Student: The target is a SAM-dependent methyltransferase from Campylobacter, possibly just one domain of it: MNKKDIWENIYKERSRCILYPSENFVGFFYRTFIKEKKENISILELGCGWGNNLNFLRQEGYNPTGIDFSQEAVDYLKKQNYDVHCNNISQIDVNKYQSKFDLIYACGVLECNNIPDIEKTLLFCYKALKENGKIYILSTNNDFYDKDLVPTPITKELFLSIIKKYDINFKNIQIDYLTKTLYNQEKTIKLIEITCSK

The starting binder is a nanobody: QVQLVESGGGLVQPGGSLRLSCVASGFTVSFLVSNWFRQAPGKEREFVAGVLSGSGETYYADSVKGRFTVSRDDAKNTVYLQMNSLKPEDTGVYYCKRYSVDLGKSLWGQGTQVTVSS

Modelled complex:
């Protein structure tokens, strides 16, 4: 059973109802774009799933693009008239998206990939960003989840090592950590939040 | 049907204070983020302040930072804007905008007038 089959089964077992957008992403978006009156920007979500964050942006008057590897999720979102495409985020043709986006964001998706695929994805993001474009990453930082779901918790060290390896010149790198206590309060999820500019 | 209703506007002298309220009426819904916007005559609507429901993090436009405070009372499903040291340039219609996770929608109130004049 490959990784795509595992995630397709998860999508089929869960409700197709829109779930909460990421609160941290919402805060970032308000501080960075809405507070500063930045409108009509080009936005890409990597790993858009059922469109929780896409819907938030639509309700705020933006028209983001989404990419997800689940055909079922993409088909659902296309019926809602979202601009979404079925693709693996590590295999996107960069020539199609060279210097196209003001914002690329990835919430809960990078850590679902092996390191080589994370490297390819970050390099794609750098090339696909416009000059002064921004990347926002919110990912699991610890081993809270099953390794089949989260093979690669995202760390500062991993991120910076990839940046150095590929000579990626992000500016204004900000790395923050968040802790969430789940229902029953028996375990905590540690998240890493990374924001950068091209 | 859920409606947002702003109140607390009025006429106030420069240097004065007002407290705006935005209450959600209708059936109970949850909000992820609650914001205040304002619109002066002949100008475009602009962001003023906002608050996240989970973390309680607040954010402010530079023009009001240090003078305005956004807060909320979740038991009353209400968000507040405390406006201190008011200036004539704060004059305008103040709108509440809140994103409901239950509805998957951003809701706007009808607005409340704030006039800062001697």

Where do they meet?

Tutor: Mostly on the target's helices, from Glu23 to Ile34 and from Asn55 to Glu60, and on nearby loops. The binder's CDR1 and CDR2 loops face the first stretch, CDR3 reaches the second, and framework residues lie near target Lys35 and Lys37. Numbering is sequential along each chain, not an antibody scheme. All structures and binding outcomes here are computed, not measured.

Student: The starting design is our first baseline. Its Leu52, in CDR2, rests against target Glu23 and Gly27. Is the binder improved by L52N?

Tutor: It appears not; predicted binding worsens sharply, and no reliable pose emerges. Target Gly27 has no side chain, so it may leave a shallow hollow that leucine fills better than polar asparagine.

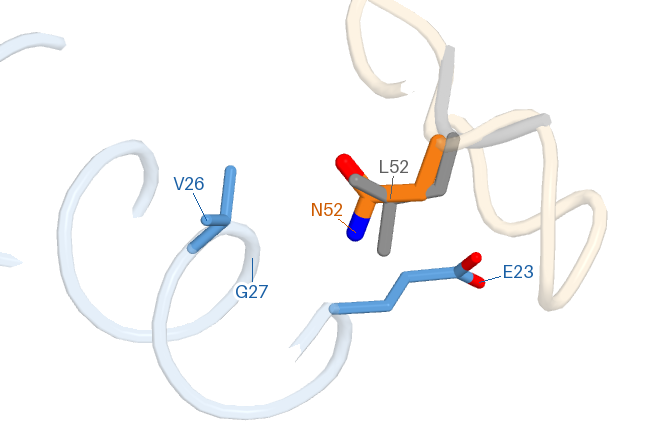
L52N is overlaid on the earlier pose, with the old side chain gray, the new one orange and target Glu23, Val26 and Gly27 blue. Here and below, any dashes link polar atoms that lie close in one sampled model; the text goes by what most predictions agree on, which may be fewer bonds.

Student: Binder Leu32 touches target Pro21, Glu23 and Val26, while binder Ser55 hydrogen-bonds to that glutamate. True or false: with L32S and S55H, the design binds less well than the baseline.

Tutor: True, it is predicted to bind far less well, and its placement is uncertain. Lost nonpolar packing or disturbed hydrogen bonding could each be responsible.

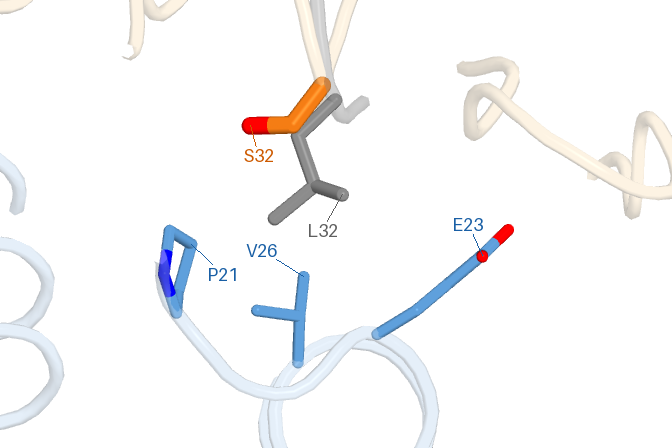
L32S is shown with target Pro21, Glu23 and Val26.

Student: Back to binder Leu52, against target Glu23 and Gly27. Would L52W hold the target more firmly?

Tutor: No, much less firmly in the prediction, with no dependable pose. Being hydrophobic seems insufficient here, and tryptophan is probably too bulky for the space.

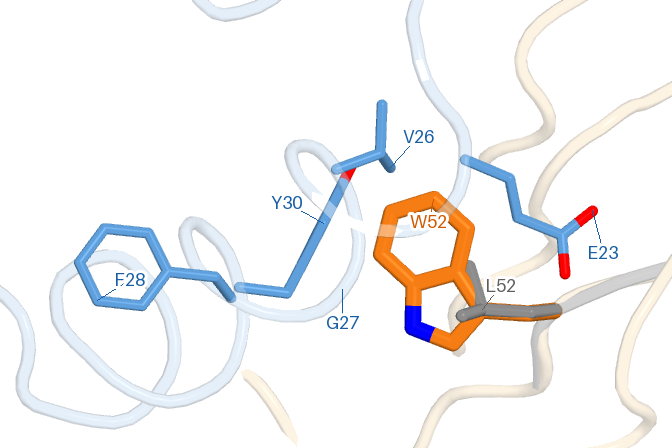
L52W is overlaid on the earlier pose near target Glu23, Val26, Gly27, Phe28 and Tyr30.

Student: Lys105 in CDR3 lies against target Gln59. What happens to binding with K105G?

Tutor: Predicted binding deteriorates. Glycine only grazes Gln59, and the pose shifts. Binder Asn35 loses its hydrogen bond to target Tyr30, binder Phe47 leaves that ring, and binder Glu46 loses its salt bridge to target Lys37. The lysine may help hold the binder in position.

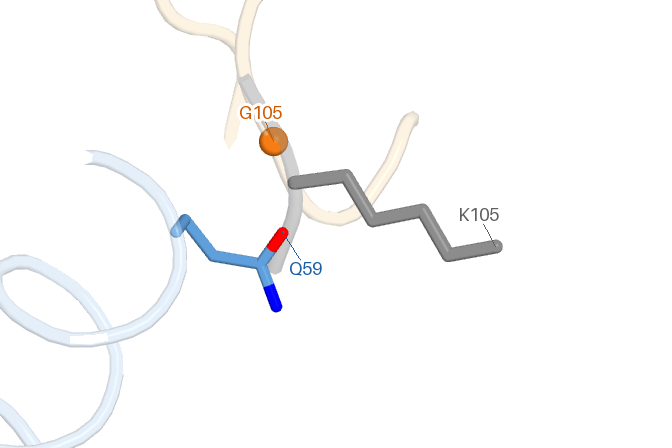
K105G is shown beside target Gln59.

Student: Binder Asn35 packs against and hydrogen-bonds to target Tyr30, and binder Lys105 meets target Gln59. Is the design improved by N35M with K105H?

Tutor: It appears not; computed binding is far worse. Methionine keeps the packing without the hydrogen bond, and histidine hardly reaches Gln59. Binder Ser106 also loses its backbone bond to Gln59, among other losses. Both replacements of Lys105 loosen the Gln59 contact, which may matter, though N35M could contribute.

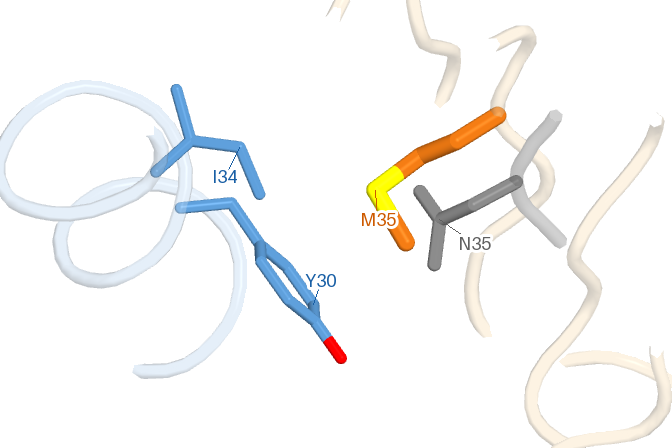
N35M is shown with target Tyr30 and Ile34.

Student: Binder Leu52 covers target Glu23 and Gly27. Binder Tyr99 nestles against target Pro21, Phe56 and Gln59 and hydrogen-bonds to Asn55. True or false: L52K with Y99V weakens binding.

Tutor: True, predicted binding is much weaker, with no trustworthy pose. Valine probably cannot span the surface that tyrosine covers, and lysine brings charge to a packing position. This trial cannot separate the effects.

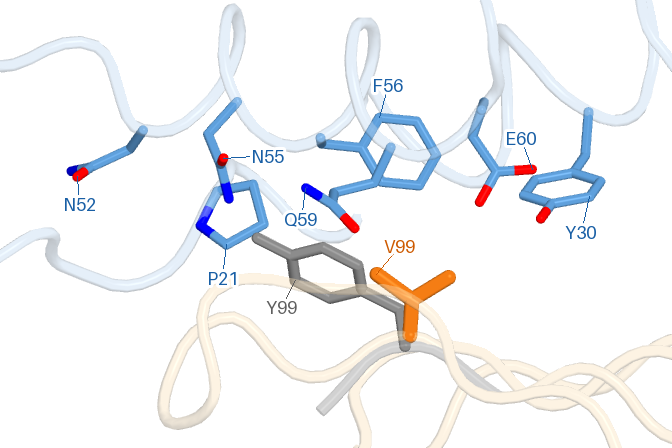
Y99V is overlaid on the earlier pose among target residues including Pro21, Asn55, Phe56 and Gln59.

Student: Binder Gly104 makes a backbone hydrogen bond to target Asn55. Would G104D, together with L52N at the contact with target Glu23 and Gly27, give a firmer hold?

Tutor: No, the modelled hold is far weaker, and the pose is unresolved. L52N does that alone, so we learn little about aspartate at position 104.

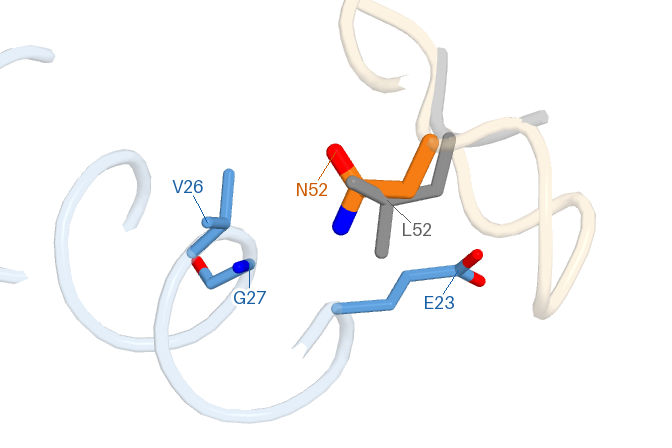
L52N is overlaid on the earlier pose beside target Glu23, Val26 and Gly27.

Student: Binder Tyr59 leans on target Tyr30 and Arg31, and binder Ser106 hydrogen-bonds to target Gln59 and Glu60. What happens with Y59E and S106Y?

Tutor: Binding is expected to deteriorate. Both new residues keep those contacts, and the tyrosine adds packing against Glu60. However, binder Leu52 and Gly54 lose contacts with target Glu23, and binder Glu46 loses its salt bridge. Losses elsewhere may outweigh the local gain.

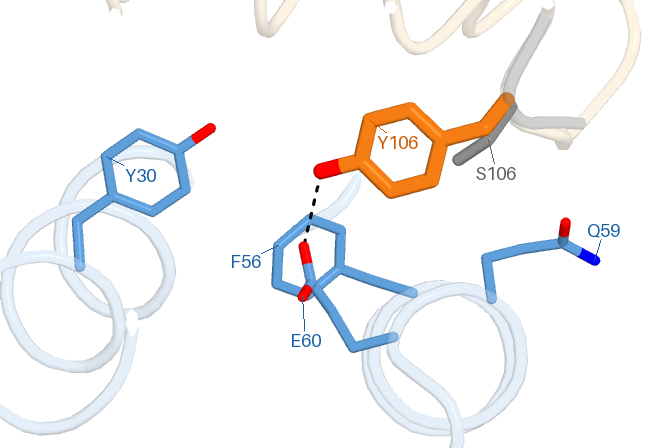
S106Y is shown near target Tyr30, Phe56, Gln59 and Glu60, with the old binder overlaid on the new pose.

Student: Binder Ser55 hydrogen-bonds to target Glu23, and binder Lys97 forms a salt bridge with target Glu60. Do S55V and K97Q improve the design?

Tutor: It appears not; predicted binding falls steeply. Valine makes no lasting contact, and neighbouring Gly54 loses its backbone bond to Glu23. Glutamine hydrogen-bonds to Glu60 but cannot pair with its charge. Weakening either polar anchor could explain the drop.

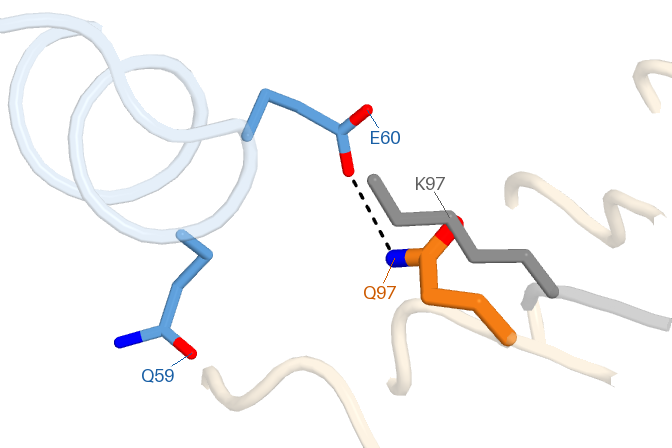
K97Q is shown with target Gln59 and Glu60.

Student: Binder Leu52 and Ser55 both meet target Glu23, and the leucine also touches Gly27. True or false: with L52E and S55T, binding falls below the baseline.

Tutor: True, far below in the prediction, and no convincing pose appears. Threonine retains a hydroxyl, so the likelier problem is a negative charge beside target Glu23, though neither replacement is tested alone.

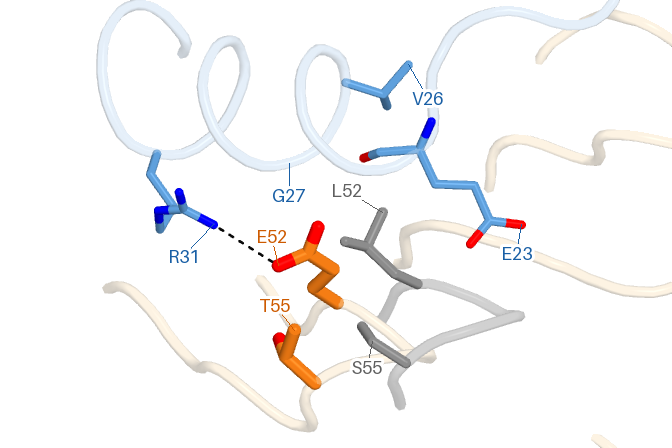
L52E and S55T are shown with target Glu23, Val26, Gly27 and Arg31.

Student: In CDR3, Val101 touches target Tyr20, while Asp102 has no stable contact. What happens with V101T and D102S?

Tutor: Predicted binding improves, and this becomes the baseline. Threonine, shaped much like valine, still meets Tyr20, and serine just brushes target Leu19. Binder Glu46 loses its salt bridge to target Lys37. These contacts do not explain the gain, though removing the aspartate's charge might help.

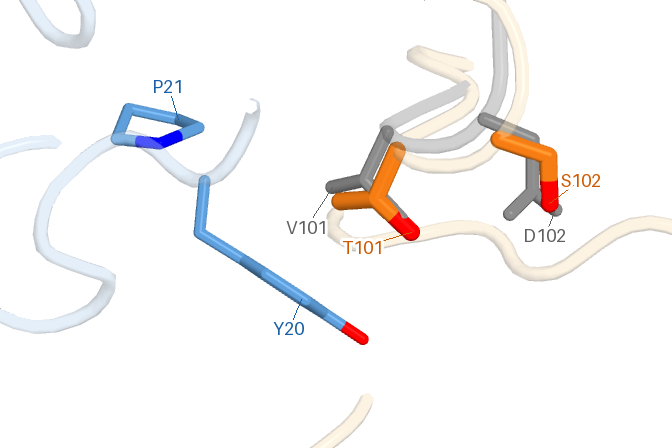
V101T and D102S are shown with target Tyr20 and Pro21.

Student: Binder Ser102 only skims target Leu19. Would S102Y hold the target more firmly?

Tutor: Yes, more firmly as modelled, so it joins the baseline. The tyrosine itself finds no steady partner. Binder Arg38 gains a salt bridge to target Glu36, which binder Glu46 also touches despite their like charges. Meanwhile, binder Ser55 and Ser106 lose side-chain hydrogen bonds. Any benefit seems indirect.

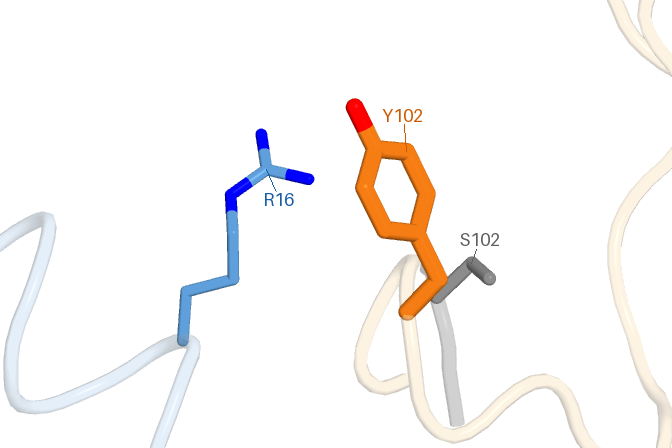
S102Y is shown with target Arg16.

Student: Binder Leu52 now sits against target Glu23 and Val26, and binder Tyr102 has no persistent contact. Is the design improved by L52I with Y102E?

Tutor: It appears not; computed binding worsens greatly. Isoleucine keeps the same partners, glutamate grazes target Ile18, and the new contacts with target Glu36 disappear. A negative charge back at position 102 may be unfavorable, or isoleucine's branching may fit poorly.

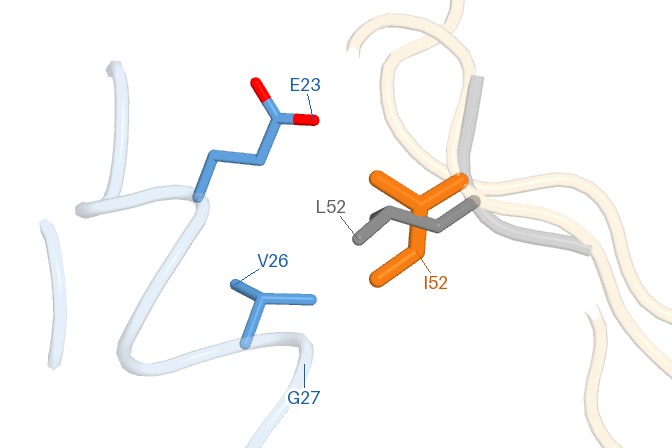
L52I is shown with target Glu23, Val26 and Gly27.

Student: Binder Gly104 bonds through its backbone to target Asn55. True or false: G104L binds less well than the baseline.

Tutor: True, much less well by prediction. Leucine gains packing against target Ile18, Leu19 and Tyr20, but the Asn55 bond goes, as do framework contacts with target Glu36. Glycine may permit a backbone shape that leucine cannot comfortably adopt.

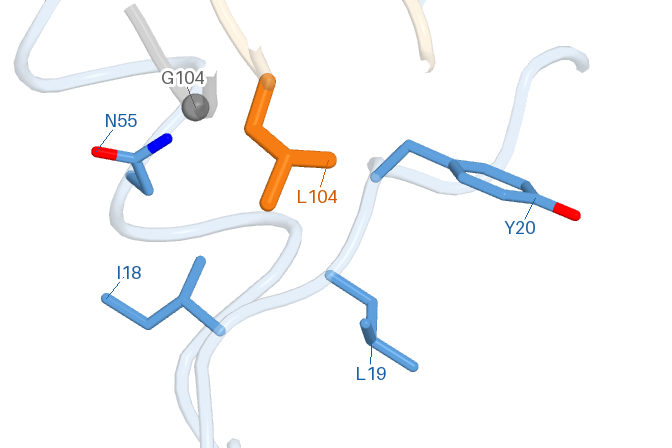
G104L is shown with target Ile18, Leu19, Tyr20 and Asn55.

Student: Binder Asn35 hydrogen-bonds to target Tyr30, and binder Tyr59 lies on target Tyr30 and Arg31. What happens with N35G and Y59I?

Tutor: Binding is predicted to improve, and both enter the baseline. Glycine has no steady contact, while isoleucine meets target Arg31 and Lys35. Binder Val33, Phe37 and Glu44 gain packing against target Val26, Ile34 and Lys37, respectively, although contacts with target Glu36 are lost. Smaller side chains may let this face settle closer, but neither replacement can take sole credit.

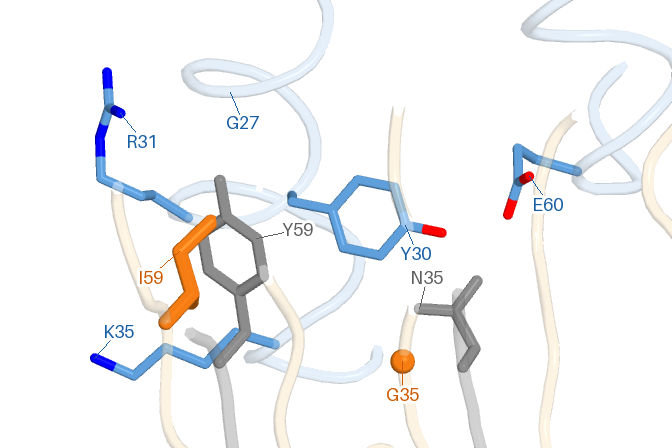
Y59I and N35G are shown with target residues including Tyr30, Arg31 and Lys35.

Student: Binder Leu52 touches target Glu23 and Gly27, and binder Gly54 makes a backbone bond to that glutamate. Would L52H with G54N give a firmer hold?

Tutor: No, the predicted hold is far weaker, and the binder cannot be placed reliably. Histidine may fit the leucine's space poorly, or asparagine may distort the CDR2 turn.

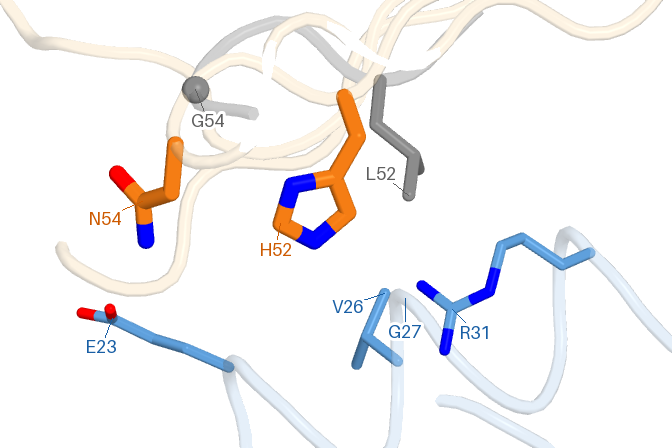
L52H and G54N are shown with target Glu23, Val26, Gly27 and Arg31.

Student: Which design is best overall?

Tutor: The one carrying N35G, Y59I, V101T and D102Y, the last reached by way of serine. Its predicted binding is far better than the starting design's, and its interface is modelled with confidence. Its sequence is: QVQLVESGGGLVQPGGSLRLSCVASGFTVSFLVSGWFRQAPGKEREFVAGVLSGSGETIYADSVKGRFTVSRDDAKNTVYLQMNSLKPEDTGVYYCKRYSTYLGKSLWGQGTQVTVSS

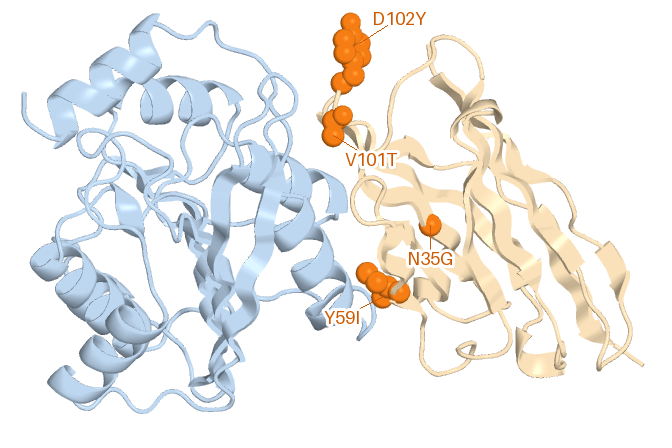
The final complex shows the target in pale blue and the binder in pale orange, with side chains that differ from the start as orange spheres.

Student: What does this target want from a binder?

Tutor: The predictions favor leucine at binder position 52, over target Gly27. Asparagine and tryptophan each fare much worse, as does every pair that replaces it. They also favor keeping binder Gly54 and Ser55 for hydrogen bonds to target Glu23, nonpolar Leu32 and aromatic Tyr99 for packing, and positive Lys97 opposite target Glu60, although that evidence comes from paired replacements. Single replacements support binder Gly104 beside target Asn55 and binder Lys105 against target Gln59.

The predicted gains come from glycine at binder position 35 together with isoleucine at 59, and from threonine at 101 with an uncharged residue at 102, where tyrosine does best among those tried. The predictions argue against charge or extra bulk at 52, possibly against negative charge at 102, and against adding packing at the expense of the backbone hydrogen bonds that hold CDR2 and CDR3 to the target.